Q: The target is a bacterial DNA helicase Holliday junction RuvA type domain-containing protein.

Target sequence: MIDELKGILEKKSLTHAIIFVGGVGYKLKMSINGLESLPSNGKDVHVLTHLHVREDILDLYGFFDPVERNTFSLLISISGIGPKLALTILSGIEPGQLKDKVINGMLLL

Starting minibinder: QYYIETKIYRDENGNLVEKTETYDLDKSKGYYDDENPKLKGVFIDDDGILYALLREKDMYILISLPLQ

Structure prediction before any mutation:
Amino acid sequence: MIDELKGILEKKSLTHAIIFVGGVGYKLKMSINGLESLPSNGKDVHVLTHLHVREDILDLYGFFDPVERNTFSLLISISGIGPKLALTILSGIEPGQLKDKVINGMLLL
Amino acid sequence: QYYIETKIYRDENGNLVEKTETYDLDKSKGYYDDENPKLKGVFIDDDGILYALLREKDMYILISLPLQ
């Protein structure tokens, strides 16, 4: 239904952004990294979206590239992983250093 | 498309237990409360597999997800 938005960044916060398109303000939920990557208010933005629809939920998630959006879609298909945790996972990806911490983080081993 | 779940915890005797299962992704699944489990770390290896380490109380959960 809604696959992407191209418009003007109206405002951003720590949890979401408002993109104004043709007289409509769309509320986008994004990762913290994504929100920090947005330009200043009033600038042009182009984002890919994921429309998340459940019985009592209608949320729009925003991404800058298709790989990130596809990864989000895979993550929320895992039992126990919802959209908020999936965004946190996407923001938390760290090379090499984390692999060592995961291995040694099983210090409970 | 599948993912692997490895649960790591200590049993009643203090012994470390590791339980691994493979699941198919279910695109129709409902979602849980996002406040648990907590994320402890994430990386992607050279083969394009995402590893996410989650913590729920005294249990670690490692999710292994091929991204293609």
């Amino acid at each position: 239904m809604i696959d992407e938005l191209k418009g003007i960044l109206e405002k951003k916060s720590l949890t979401h952004a408002i993109i104004f398109v043709g007289g409509v303000g769309y509320k986008l939920k994004m990762s913290i990294n994504g929100l920090e990557s947005l330009p200043s208010n009033g600038k042009d933005v182009h984002v890919l979206t994921h429309l998340h629809v459940r019985e009592d939920i209608l949320d729009l998630y925003g991404f800058f590239d298709p790989v990130e959006r596809n990864t989000f879609s895979l993550l929320i298909s895992i039992s126990g992983i919802g959209p908020k945790l999936a965004l946190t996972i996407l923001s938390g990806i760290e090379p090499g250093q984390l692999k060592d911490k995961v291995i040694n983080g099983m210090l409970l081993l | 498309q599948y993912y692997i779940e490895t649960k790591i915890y200590r049993d009643e005797n203090g012994n470390l237990v590791e339980k691994t299962e493979t699941y198919d992704l279910d695109k129709s699944k409902g979602y849980y409360d996002d406040e648990n489990p907590k994320l402890k770390g994430v990386f992607i290896d050279d083969d394009g597999i995402l590893y996410a380490l989650l913590r729920e109380k005294d249990m670690y959960i490692l999710i292994s997800l091929p991204l293609q």

Every structure and binding outcome here is computed, not measured. What does V42→A do to the binder?

A: The design ranks better and becomes the best design so far. In the binder's third strand, V42 packs against target I89, G92 and I93. Alanine keeps the I93 contact and the backbone hydrogen bond to target E94, while binder L50 gains I93 and binder E35 forms a salt bridge with target K84. A smaller side chain may let the strand settle more comfortably.

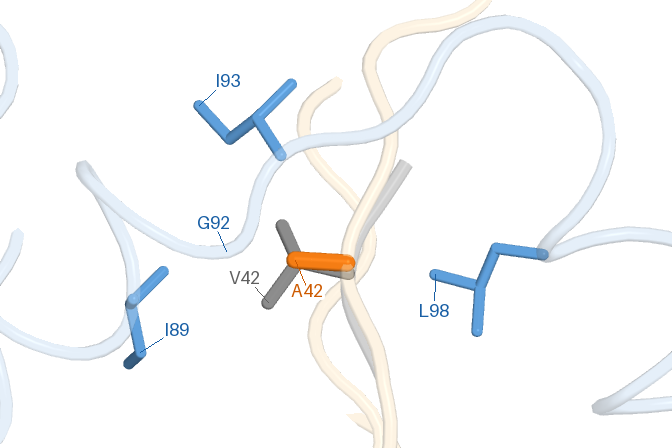
V42→A near target I89, G92 and I93, with the old side chain gray, the new one orange and target residues blue. Here and below, any dashes link polar atoms that lie close in one sampled model; the description keeps to bonds found in a majority of the models.

Q: With A42 in place, what about Y3→F/R10→G/Y31→D?

A: It scores far below the best design so far, and no reliable pose emerges. Beforehand, Y3 rests on target I78, R10 hydrogen-bonds to the backbone of target L109, and Y31 covers the target's G80–G82 loop. Losing the arginine or the ring at 31 could matter, but the effects cannot be separated.

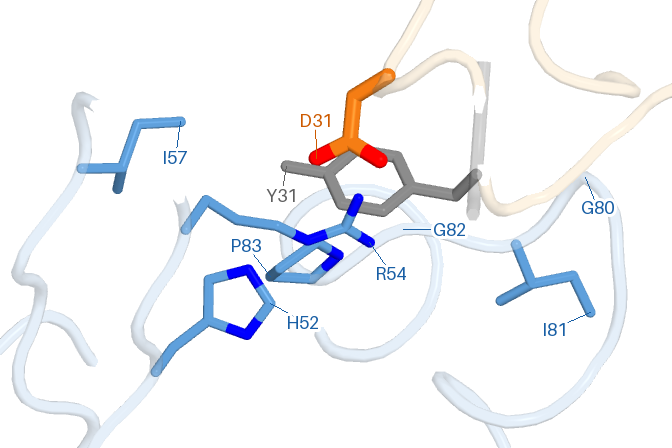
Y31→D overlaid on the earlier pose, near target G80, I81 and G82.

Q: How does A42→L/M59→K fare?

A: Predicted binding is much weaker, with no dependable placement. Binder M59 has no lasting target contact, whereas A42 sits against target I93. Leucine may crowd that spot, though the lysine could also contribute.

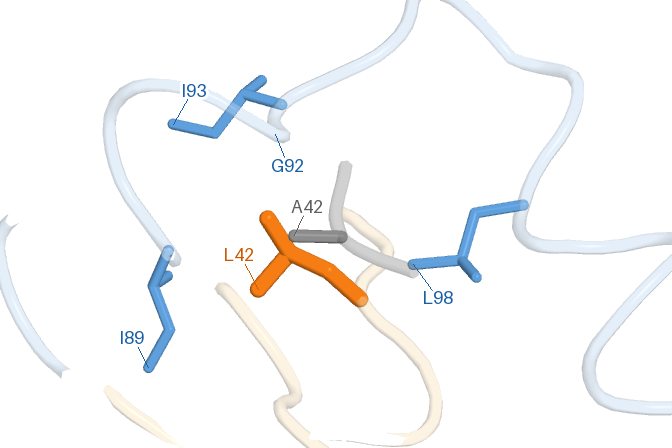
A42→L overlaid on the earlier pose, beside target I89, G92 and I93.

Q: And K29→A/D34→Y/A42→L?

A: This ranks far worse, and its position on the target is uncertain. Besides enlarging residue 42, it removes the binder loop side chains that lie against target S79 (K29) and G82 and K84 (D34, which also hydrogen-bonds to their backbone).

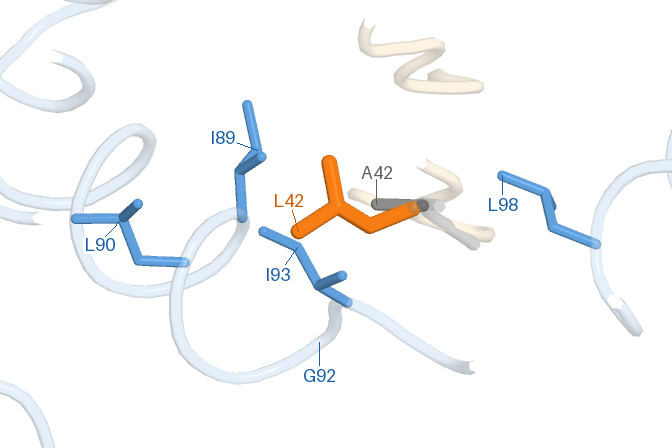
A42→L overlaid on the earlier pose, among target I89, L90, G92 and I93.

Q: What happens with Q1→W/G41→I/L50→Y?

A: It is a much poorer predicted binder, lacking a trustworthy pose. Originally Q1 touches target L74, G41 grazes L98, and L50 nestles against L75 and I93. Every substitution adds bulk, and tyrosine's hydroxyl may suit that greasy patch badly.

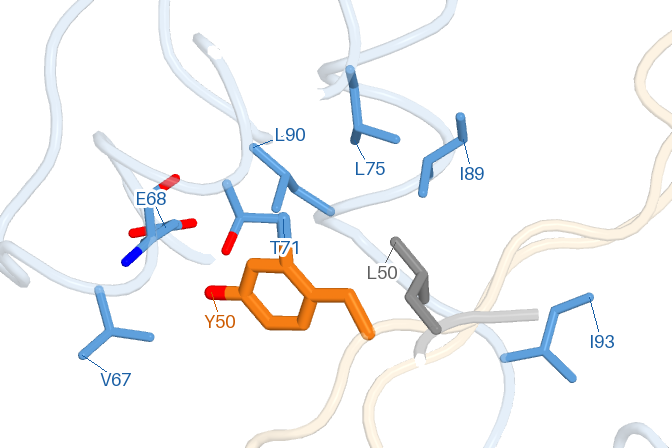
L50→Y near target L75, I89 and I93.

Q: What about I8→W/L16→Y/A42→M?

A: The design scores far below the best design so far. Binder I8 and L16 both contact target L109; their aromatic replacements lose it, with W8 keeping M106 and Y16 only brushing it. M42 meets target I89 and G92 but gives up I93 and the backbone bond to E94, suggesting that bulk displaces the strand.

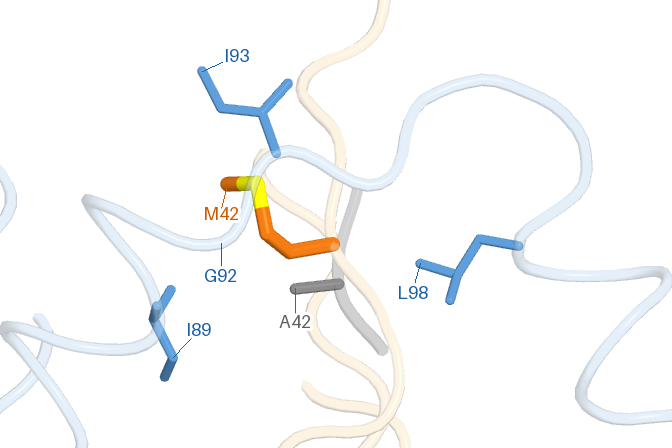
A42→M beside target I89, G92 and I93.

Q: How does Y3→L/Y31→D compare?

A: It ranks far worse. L3 no longer holds target I78, D31 leaves the target's G80–G82 loop, and other binder residues lose L109 and S77. The broad tyrosine rings probably provide packing that these smaller replacements cannot.

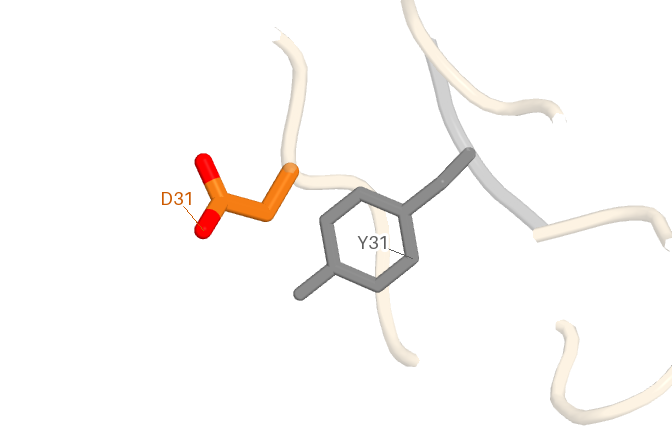
Y31→D with the old binder overlaid on the new pose, and no target residue near enough to draw.

Q: And I8→P/R10→M/Y31→H?

A: Predicted binding is far weaker, and the pose is unresolved. Proline may disrupt the first strand where I8 meets target M106 and L109. Methionine cannot make R10's side-chain hydrogen bond, and histidine offers the target loop a smaller ring.

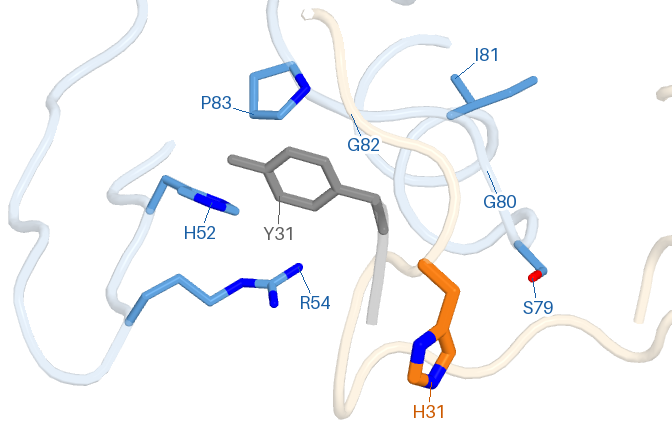
Y31→H overlaid on the earlier pose, near target G80, I81 and G82.

Q: What does L25→F/D34→S do?

A: The design ranks worse. In the binder loop, F25 keeps target L74 and S77 but loses I78. S34 merely grazes target L85, dropping aspartate's hydrogen bonds to the G82 and K84 backbone. Serine's shorter reach and lack of charge may suit this helix start less well.

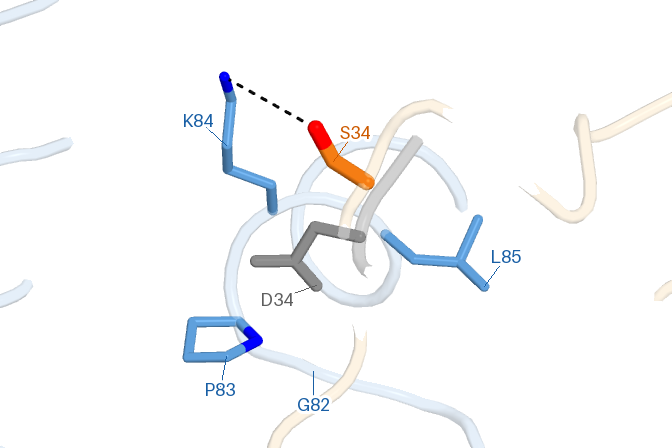
D34→S near target G82, K84 and L85.

Q: How about L39→F/I44→L in the third strand?

A: This is a better predicted binder, and both substitutions carry forward. F39 keeps leucine's contacts with target T88 and I89 and adds G92, where the absent side chain plausibly leaves room for a ring. L44 touches target I93 more lightly than isoleucine does. The contacts point toward F39, but neither substitution is tested alone.

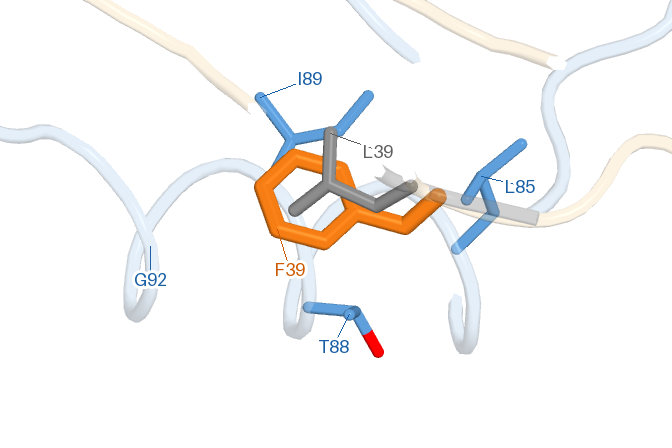
L39→F beside target L85, T88, I89 and G92.

Q: From there, what does L54→I do?

A: It scores below the best design so far. In the fourth strand, L54 packs against target I81 and L85, while isoleucine retains only L85. Both are equally large and hydrophobic, so the position of the branch probably matters.

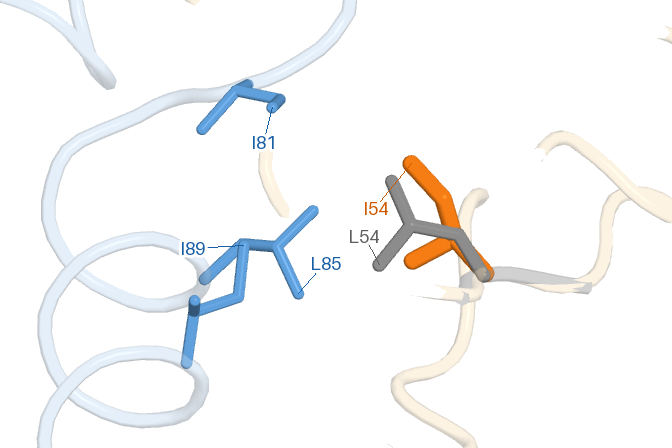
L54→I near target I81, L85 and I89.

Q: And E18→R/Y32→E/L54→I?

A: It ranks far worse. Binder residue 18 has no stable target contact either way. Y32 lies on target G82 and P83, whereas E32 only skims G82 and K84. Here I54 keeps both I81 and L85, so a lost I81 contact cannot fully explain isoleucine's record.

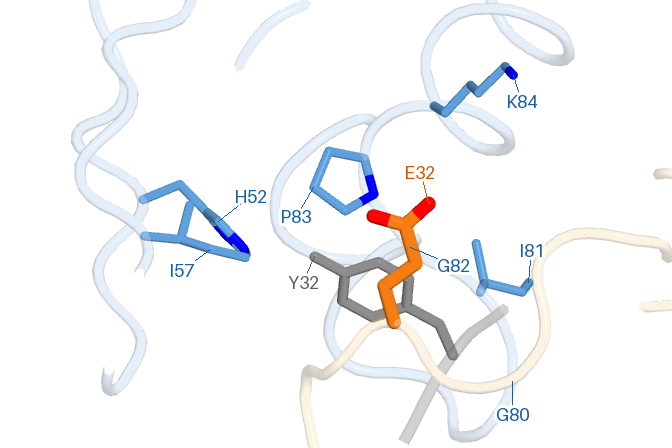
Y32→E near target G82, P83 and K84.

Q: What about K29→E/L54→K?

A: Predicted binding is much weaker, with no convincing pose. Binder K29 only brushes target R54, but binder L54 sits against hydrophobic I81 and L85, where burying a charge is likely costly.

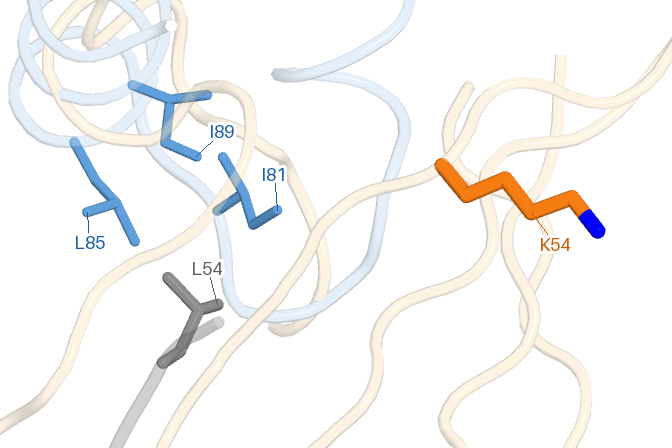
L54→K overlaid on the earlier pose, near target I81, L85 and I89.

Q: How does K29→W/G41→A/L62→K fare?

A: It scores far below the best design so far, and the pose moves. W29 loses the faint touch on target R54, A41 meets P95 instead of grazing L98, and residue 62 has no regular contact before or after. Elsewhere, binder Q1, L25 and P37 lose target L74, I78 and L85, respectively. The contacts do not reveal which substitution causes the shift.

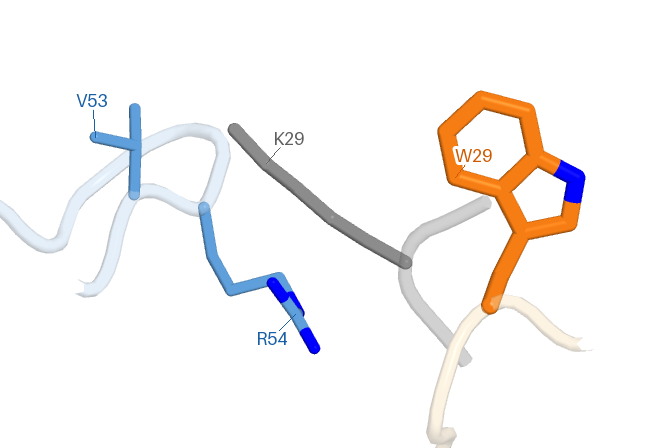
K29→W near target V53 and R54.

Q: What happens with G30→R/Y32→E/P37→R?

A: The design ranks better and becomes the best design so far. Where G30 only grazes target R54, R30 makes a backbone hydrogen bond to it and packs against I76. E32 trades target G82 and P83 for a salt bridge with R54 and a hydrogen bond to H52. R37 leaves proline's contact with target L85, lying on G80 and bonding to the S79 backbone. Y32→E also appears in a much poorer design, so its value probably depends on the surrounding loop finding it these partners.

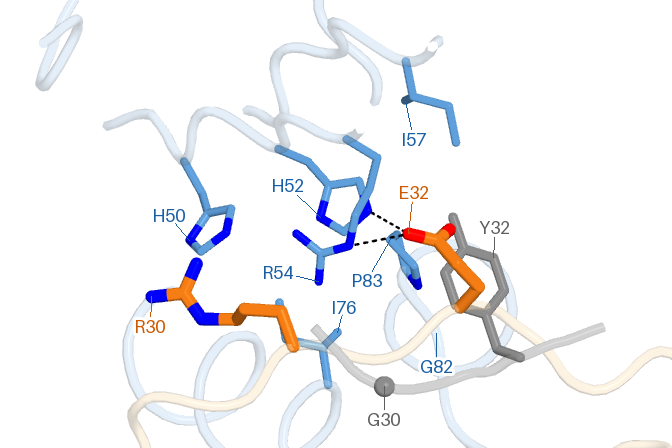
Y32→E and G30→R near target H52, R54 and I76.

Q: Building on that, what about R37→Q/A42→K/L53→V?

A: It is a far poorer predicted binder, with a shifted pose. Q37 loses the hydrogen bond to target S79, and V53 contacts target L98 instead of M106. K42 bonds to the backbone of target I89, L90 and G92, but forfeits alanine's packing on I89 and I93 and its backbone bond to E94. The new hydrogen bonds apparently do not compensate.

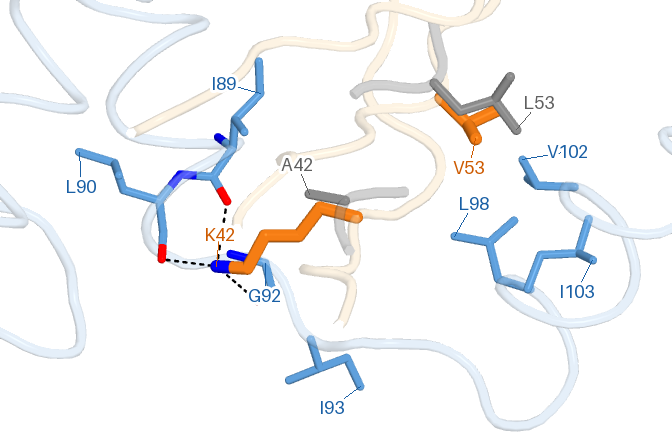
A42→K and L53→V near target I89, G92, I93 and L98.

Q: Which design is best overall?

A: The one carrying G30→R/Y32→E/P37→R/L39→F/V42→A/I44→L. It ranks far better than the start, with a confidently predicted interface.

Final sequence: QYYIETKIYRDENGNLVEKTETYDLDKSKRYEDDENRKFKGAFLDDDGILYALLREKDMYILISLPLQ

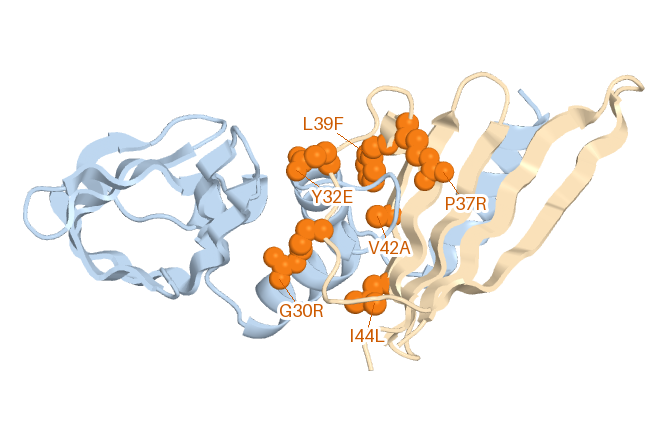
The final complex, with the target pale blue, the binder pale orange and side chains that differ from the start as orange spheres.

Q: What does this target want from a binder?

A: The predictions favor hydrophobic side chains of the right shape. Binder F39 covers target T88, I89 and G92; binder L50 meets L75 and I93; binder L54 fits I81 and L85; and binder Y3 and L25 rest on I78. A small residue at 42, alanine here, accompanies backbone bonding to target E94. This preference and leucine over isoleucine at 54 have the clearest support, since each is tested alone.

In the binder loop, the predictions favor keeping Y31, which ends up along target S77–S79, with polar neighbors: R30 and E32 engaging target R54, D33 bonding to the backbone at G82, K84 and L85, and R37 reaching S79. That evidence comes from combined substitutions, as do most of the warnings: avoid large side chains at 42, isoleucine or charge at 54, and replacing Y31 with aspartate or histidine.